# Designing a minibinder for an MSP domain-containing protein

The target is an MSP domain-containing protein from Bursaphelenchus.

Target sequence: MPPKAPTQEKLVPLIDVSPKSQKVAAAGGSFQLQLTSIADKPAAIRIKTSNNEFYRVKPVYQVIKPKEKKTLDVVRIPGPASKDKIIVQSMETREDEEPQDPFKAGCLPIEIHIEITAA

Starting binder: MIVTINGNEYTFRMDPEKGTITVERNPPGEPSYSSRLMLRKIYRIFRDMIFAERARLRAAAAQ

Folding the sequences together gives this model.
Amino acid sequence: MPPKAPTQEKLVPLIDVSPKSQKVAAAGGSFQLQLTSIADKPAAIRIKTSNNEFYRVKPVYQVIKPKEKKTLDVVRIPGPASKDKIIVQSMETREDEEPQDPFKAGCLPIEIHIEITAA
Amino acid sequence: MIVTINGNEYTFRMDPEKGTITVERNPPGEPSYSSRLMLRKIYRIFRDMIFAERARLRAAAAQ
């Protein structure tokens, strides 16, 4: 029998993101997501989308310090109706570390998926 | 510093004064899931080392 790999490392959530689902016009529109720290340590944030052609996000990278709330601006580019996701990745960081560095290193982040309905 | 993870080399370049770490996979490409877990652990160790060294340098500069 092969040995079982230890996989019990707990990934503790660092942020909350709201709303969990959002509607936007497929012909174009914009909305905001709110990112709230729920940890005692800073979080590095990277944003990915399931459909990069039709969404632009700002900022793509940022740091959220304990007790902070930040916004994420999302713009939908005109296109066909679709169901998509905004993927908010987070990793524990330090306040003066560049937010892109942990992600460029290829580390495994915590992910929060936001459902988008473009109609 | 070079670390081998699942048969691939990762070069860590660290600057304690700036508090920066860069990592390059050789060959370039997306790490596997298990490699990303190992990178998470190794990166955190090096990050903690770098920021401890930065704190030491700042304390010495304040003398």

All structures and shifts in binding described here are computed predictions, not measurements.

## The helix and the strand residues

In the starting design, our first reference, binder Arg36 hydrogen-bonds to the backbone of target Gly106 and Leu108 and rests against Leu108, but lies near the target's like-charged Arg46. How does the R36E mutant compare in predicted affinity?

Result: It falls short of the reference. No reliable bound arrangement emerges. Although glutamate might ease the repulsion, it cannot donate a side-chain hydrogen bond to target Gly106, which may matter more.

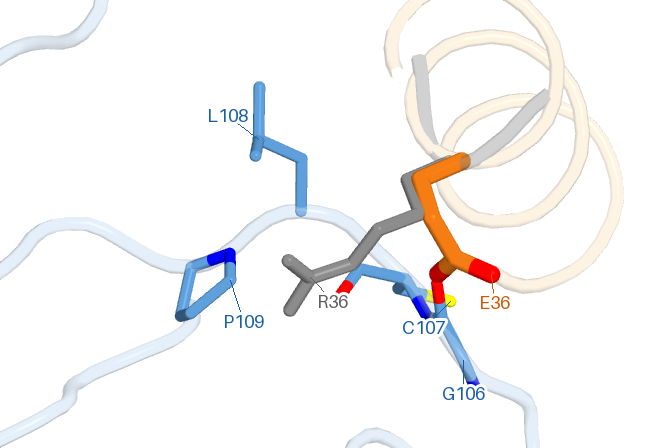
R36E laid onto the reference pose, with the old side chain gray, the new one orange, and target Gly106, Cys107, Leu108 and Pro109 blue. The close-ups each come from a single predicted structure, whose polar contacts are dashed; the description keeps to bonds found in a majority of the models.

Val23, on the binder's third strand, touches target Ala105. Up, down, or flat: predicted binding after V23G?

Result: Down. The mutant's placement on the target is uncertain. Glycine removes a small hydrophobic contact and probably loosens the strand as well.

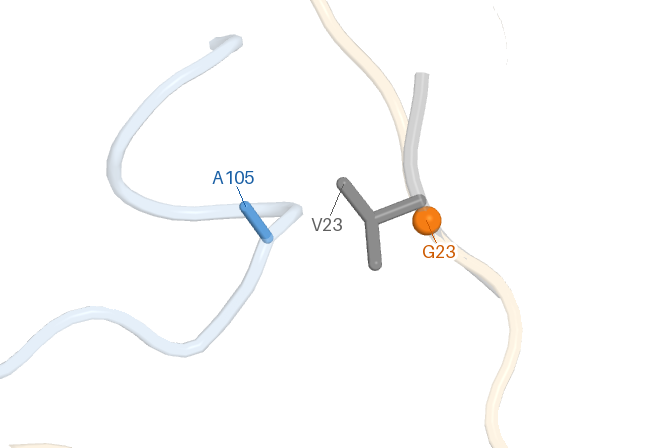
V23G laid onto the reference pose, beside target Ala105.

Met14, on the binder's second strand, has no consistent contact with the target. Is M14F likely to hurt the interaction?

Result: Yes, it is predicted to hurt. The mutant has no dependable docking position, and the contacts do not explain why. A rigid ring might fit the binder's own fold less well than flexible methionine.

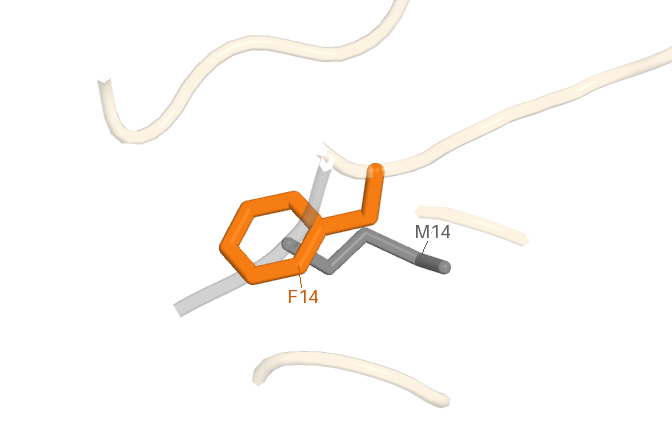
M14F, with no target residue near enough to draw.

On the binder's helix, Arg40 leans on target Leu11 and hydrogen-bonds to the backbone of target Leu108. How does R40F compare with the reference?

Result: Its predicted binding falls short. The complex is too uncertain to assign new contacts. Phenylalanine could suit the leucines, but its ring cannot replace arginine's hydrogen bond, a plausible cost.

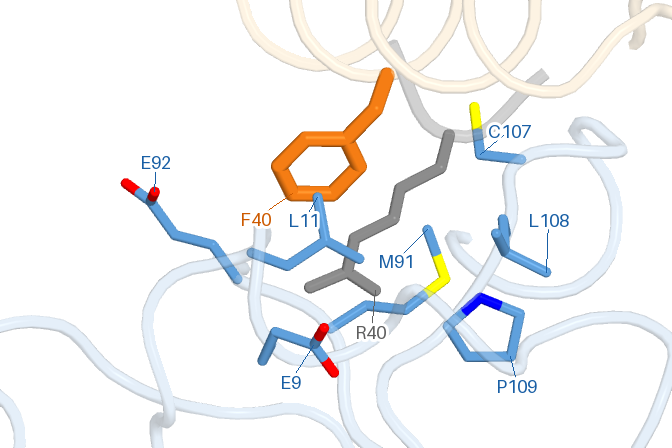
R40F among target residues including Leu11, Met91, Glu92 and Leu108.

## A binder loop and the helix along the acidic patch

Pro16 sits in a binder loop without a steady target partner. Does modelled binding go up, go down, or stay flat after P16L?

Result: Down. No clear binding mode appears, and no lost contact accounts for this. Proline restricts the backbone, so it may help shape the loop.

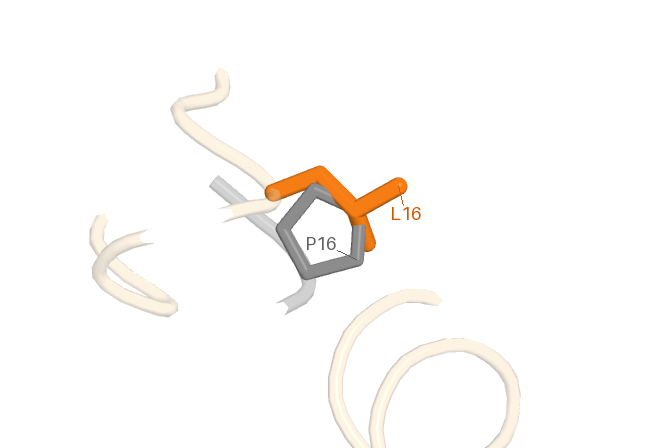
P16L, with no target residue within drawing distance.

Binder Phe51, on the helix, lies against target Arg94, Asp96 and Glu97. Is F51L likely to weaken the interaction?

Result: Yes, weaker binding is expected. The mutant cannot be placed with confidence. Leucine remains hydrophobic but may lack the broad, flat face needed to cover this target loop.

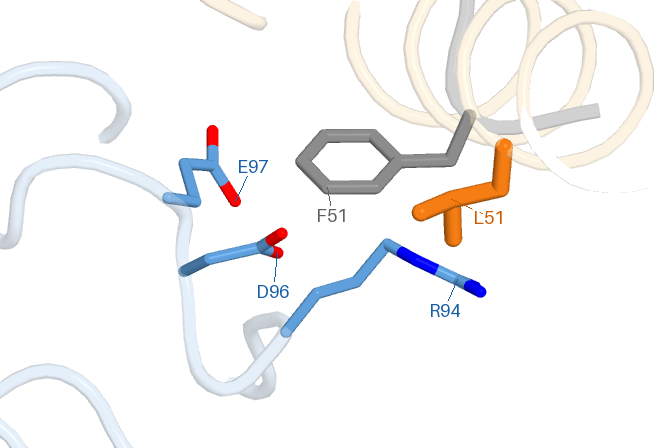
F51L laid onto the reference pose, near target Arg94, Asp96 and Glu97.

Tyr43, on the binder's helix, hydrogen-bonds to target Glu97 and nestles against it and target Pro102, Ala105 and Cys107. How does the computed affinity of Y43H compare?

Result: It is lower than that of the reference. The bound geometry is unresolved. The shorter histidine probably cannot both fill this space and reach the glutamate.

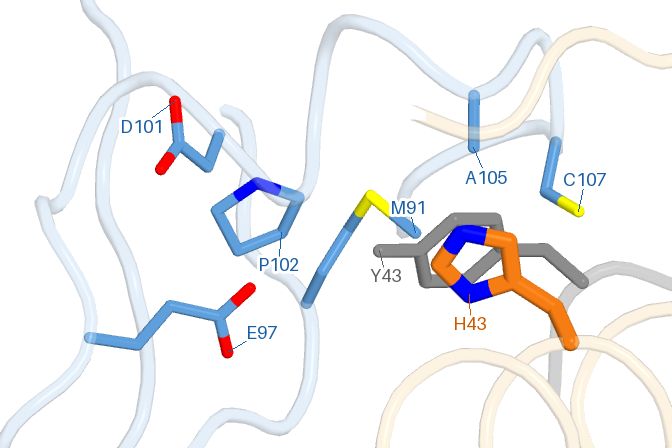
Y43H among target residues including Glu97, Pro102, Ala105 and Cys107.

Asp48, also on the binder's helix, only grazes target Arg94. Up, down, or flat: expected binding after D48W?

Result: Down. No convincing complex forms in the prediction, and so faint a contact explains little. Replacing a charge with a bulky ring may be unfavorable at this polar edge.

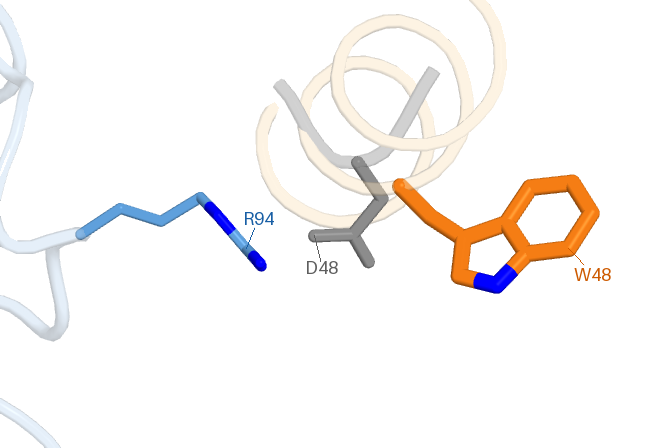
D48W beside target Arg94.

Binder Phe51 covers positive Arg94 as well as negative Asp96 and Glu97 on the target. Would F51E be expected to hurt the interaction?

Result: Yes, the prediction is weaker binding. Where the mutant sits is unclear. As with leucine, losing the ring is a likely cause, and the target's acidic residues may add repulsion.

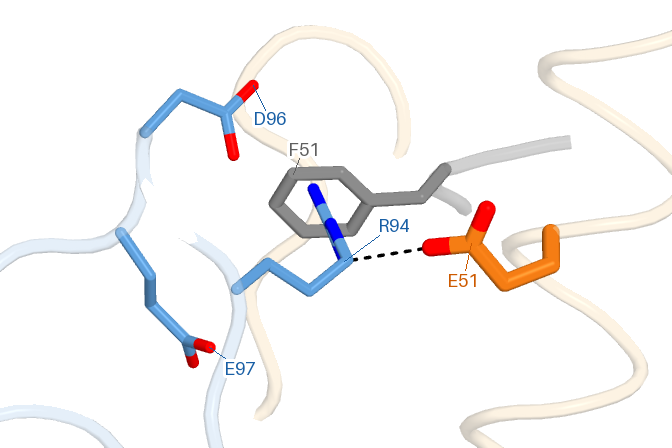
F51E with target Arg94, Asp96 and Glu97.

Leu39, on the binder's helix, presses against target Cys107. How does L39S stand against the reference in modelled affinity?

Result: It falls behind. Its contacts cannot be read reliably. Small, polar serine probably leaves the cysteine less covered, and it also favors helices less than leucine does.

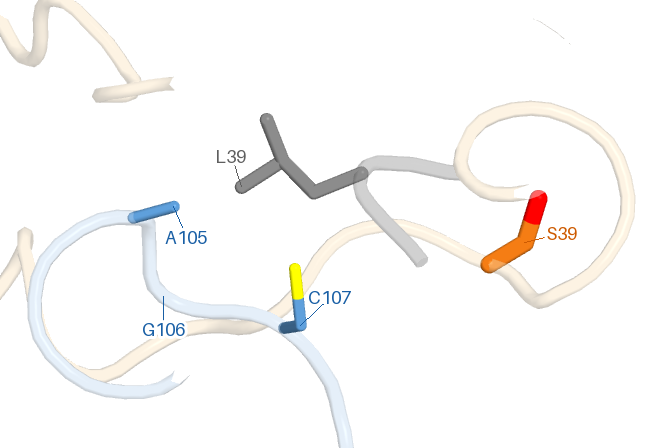
L39S laid onto the reference pose, near target Ala105, Gly106 and Cys107.

Binder Phe51 offers an uncharged surface to target Arg94, Asp96 and Glu97. Is predicted binding up, down, or flat after F51R?

Result: Down. The mutant finds no well-defined position. Arginine could pair with the acidic residues, yet aliphatic, negative and positive replacements all fare worse, suggesting that the aromatic shape is what counts.

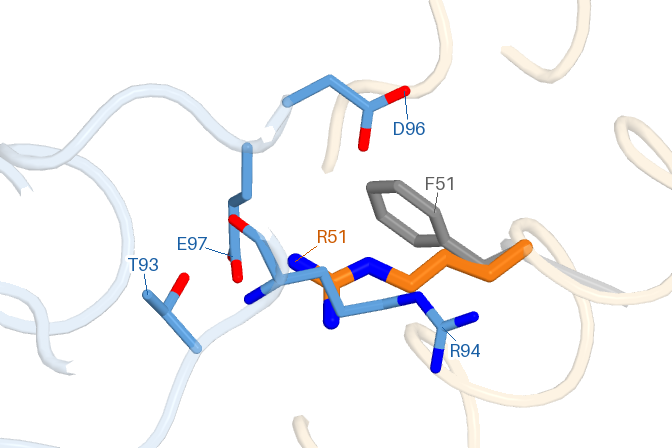
F51R laid onto the reference pose, near target Thr93, Arg94, Asp96 and Glu97.

Farther along the helix, binder Arg54 forms a salt bridge with target Asp96. Is R54Q likely to harm the interaction?

Result: Yes, computed binding weakens, so the starting design remains the reference. No trustworthy bound structure emerges. Neutral glutamine cannot keep the salt bridge, which may help anchor this design.

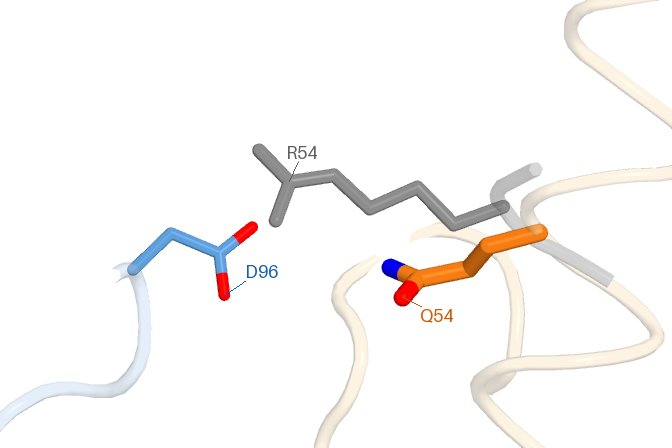
R54Q beside target Asp96.

## The binder's third strand

Ile21, on the binder's third strand, makes no lasting contact with the target. How does I21H compare with the reference in predicted affinity?

Result: It outperforms the reference by a wide margin and takes its place. His21 packs against target Asp101 and Lys104 and makes a backbone hydrogen bond to Lys104. Neighboring binder Thr20 gains hydrogen bonds to both residues, while binder Arg40 gains packing against target Leu108. A polar ring plausibly suits this charged helical patch better than isoleucine, letting the strand settle against the target.

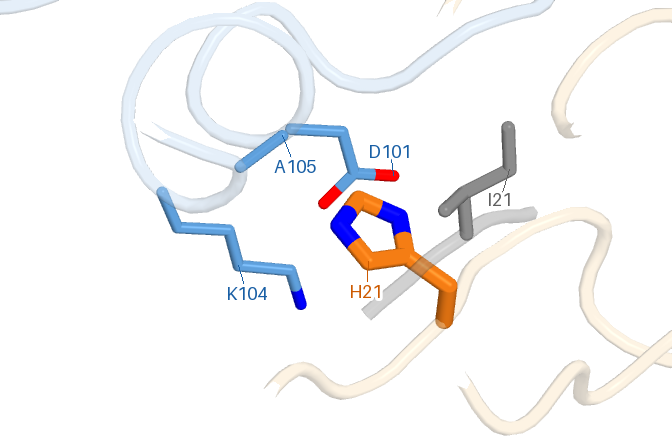
I21H with target Asp101, Lys104 and Ala105.

## Arginines along the binder's helix

Binder Arg44 forms a salt bridge with target Glu92. With I21H in place, is modelled binding up, down, or flat after R44K?

Result: Up, and I21H+R44K becomes the reference. Lys44 only brushes target Glu92, so the contacts do not explain the gain. Lysine keeps the positive charge, and the salt bridge itself appears dispensable.

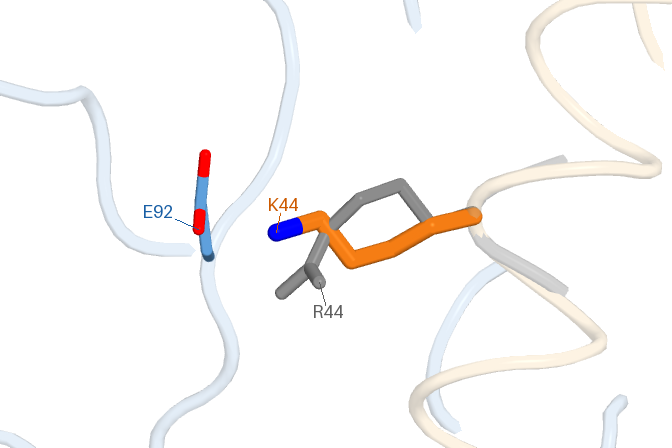
R44K beside target Glu92.

Arg58, toward the end of the binder's helix, has no regular target contact. Is R58L likely to hurt the interaction?

Result: No, it is predicted to help, and the change joins the reference. Leu58 also lacks a steady target partner, and binder Lys44 now lies near the target's like-charged Lys41. Neither observation explains the benefit, which might arise within the binder's helix.

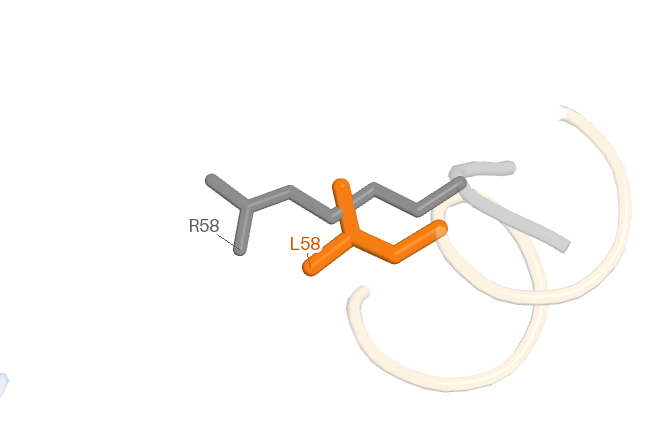
R58L, with no target residue close enough to show.

In this reference, binder Arg36 hydrogen-bonds to the backbone of target Gly106 and meets target Leu108 through packing and a backbone-to-backbone hydrogen bond. How does R36Q compare in expected affinity?

Result: It falls short, so Arg36 stays. Gln36 keeps the Leu108 interactions but loses the bond to Gly106. Binder Phe12 loses target Ala105, and binder Val23 shifts from target Lys104 to Ala105. Together with R36E, this suggests that the position benefits from arginine's long, positive, hydrogen-bond-donating side chain.

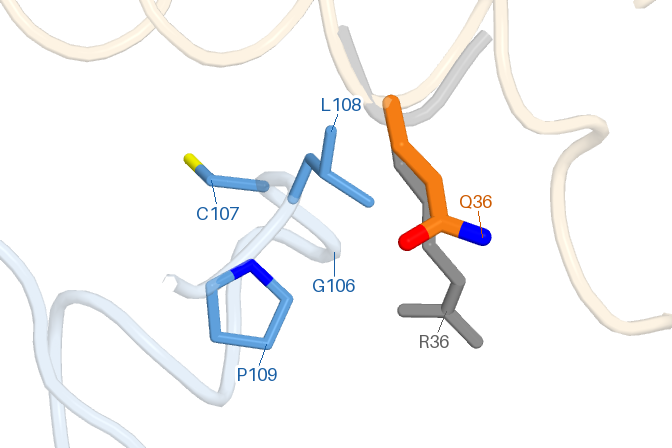
R36Q with target Gly106, Cys107, Leu108 and Pro109.

## The whole interface

The best design overall is I21H+R44K+R58L. It is predicted to bind far better than the starting design, with a confidently modelled interface.

Final binder: MIVTINGNEYTFRMDPEKGTHTVERNPPGEPSYSSRLMLRKIYKIFRDMIFAERARLLAAAAQ

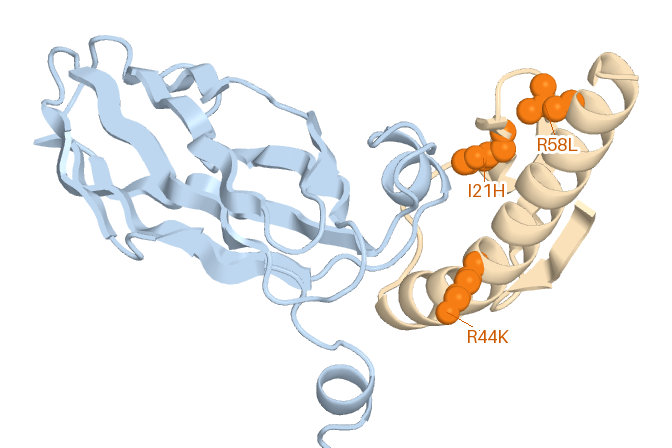
The final complex, with the target pale blue, the binder pale orange, and the side chains of I21H+R44K+R58L as orange spheres.

The predictions favor a binder helix that spans two target loop regions. Against target Gly106 to Leu108, it presents hydrophobic surface from Tyr33, Leu37 and Leu39, while Arg36 and Arg40 hydrogen-bond to the target backbone. Toward target Glu92 to Glu97, it presents aromatic rings at Tyr43 and Phe51. Target Glu97 accepts a hydrogen bond from binder Tyr43 and forms a salt bridge with binder Arg47. Binder positions 33, 37 and 47 are untested, so their roles rest on modelled contacts alone.

On the binder's strands, the predictions favor polar His21 and Thr20 facing target Asp101 and Lys104, with Val23 and Phe12 packing alongside. They also prefer lysine at binder position 44 and leucine at 58, for reasons the contacts leave open.

They disfavor replacing the binder's Tyr43 or Phe51, shrinking Val23 or Leu39, and giving up arginine at 36 or 40. R54Q is also unfavorable in the starting design, although the Arg54 salt bridge is not among the final contacts. M14F, P16L and D48W are best avoided too: added hydrophobic bulk can lower predicted binding even where the original residue scarcely meets the target.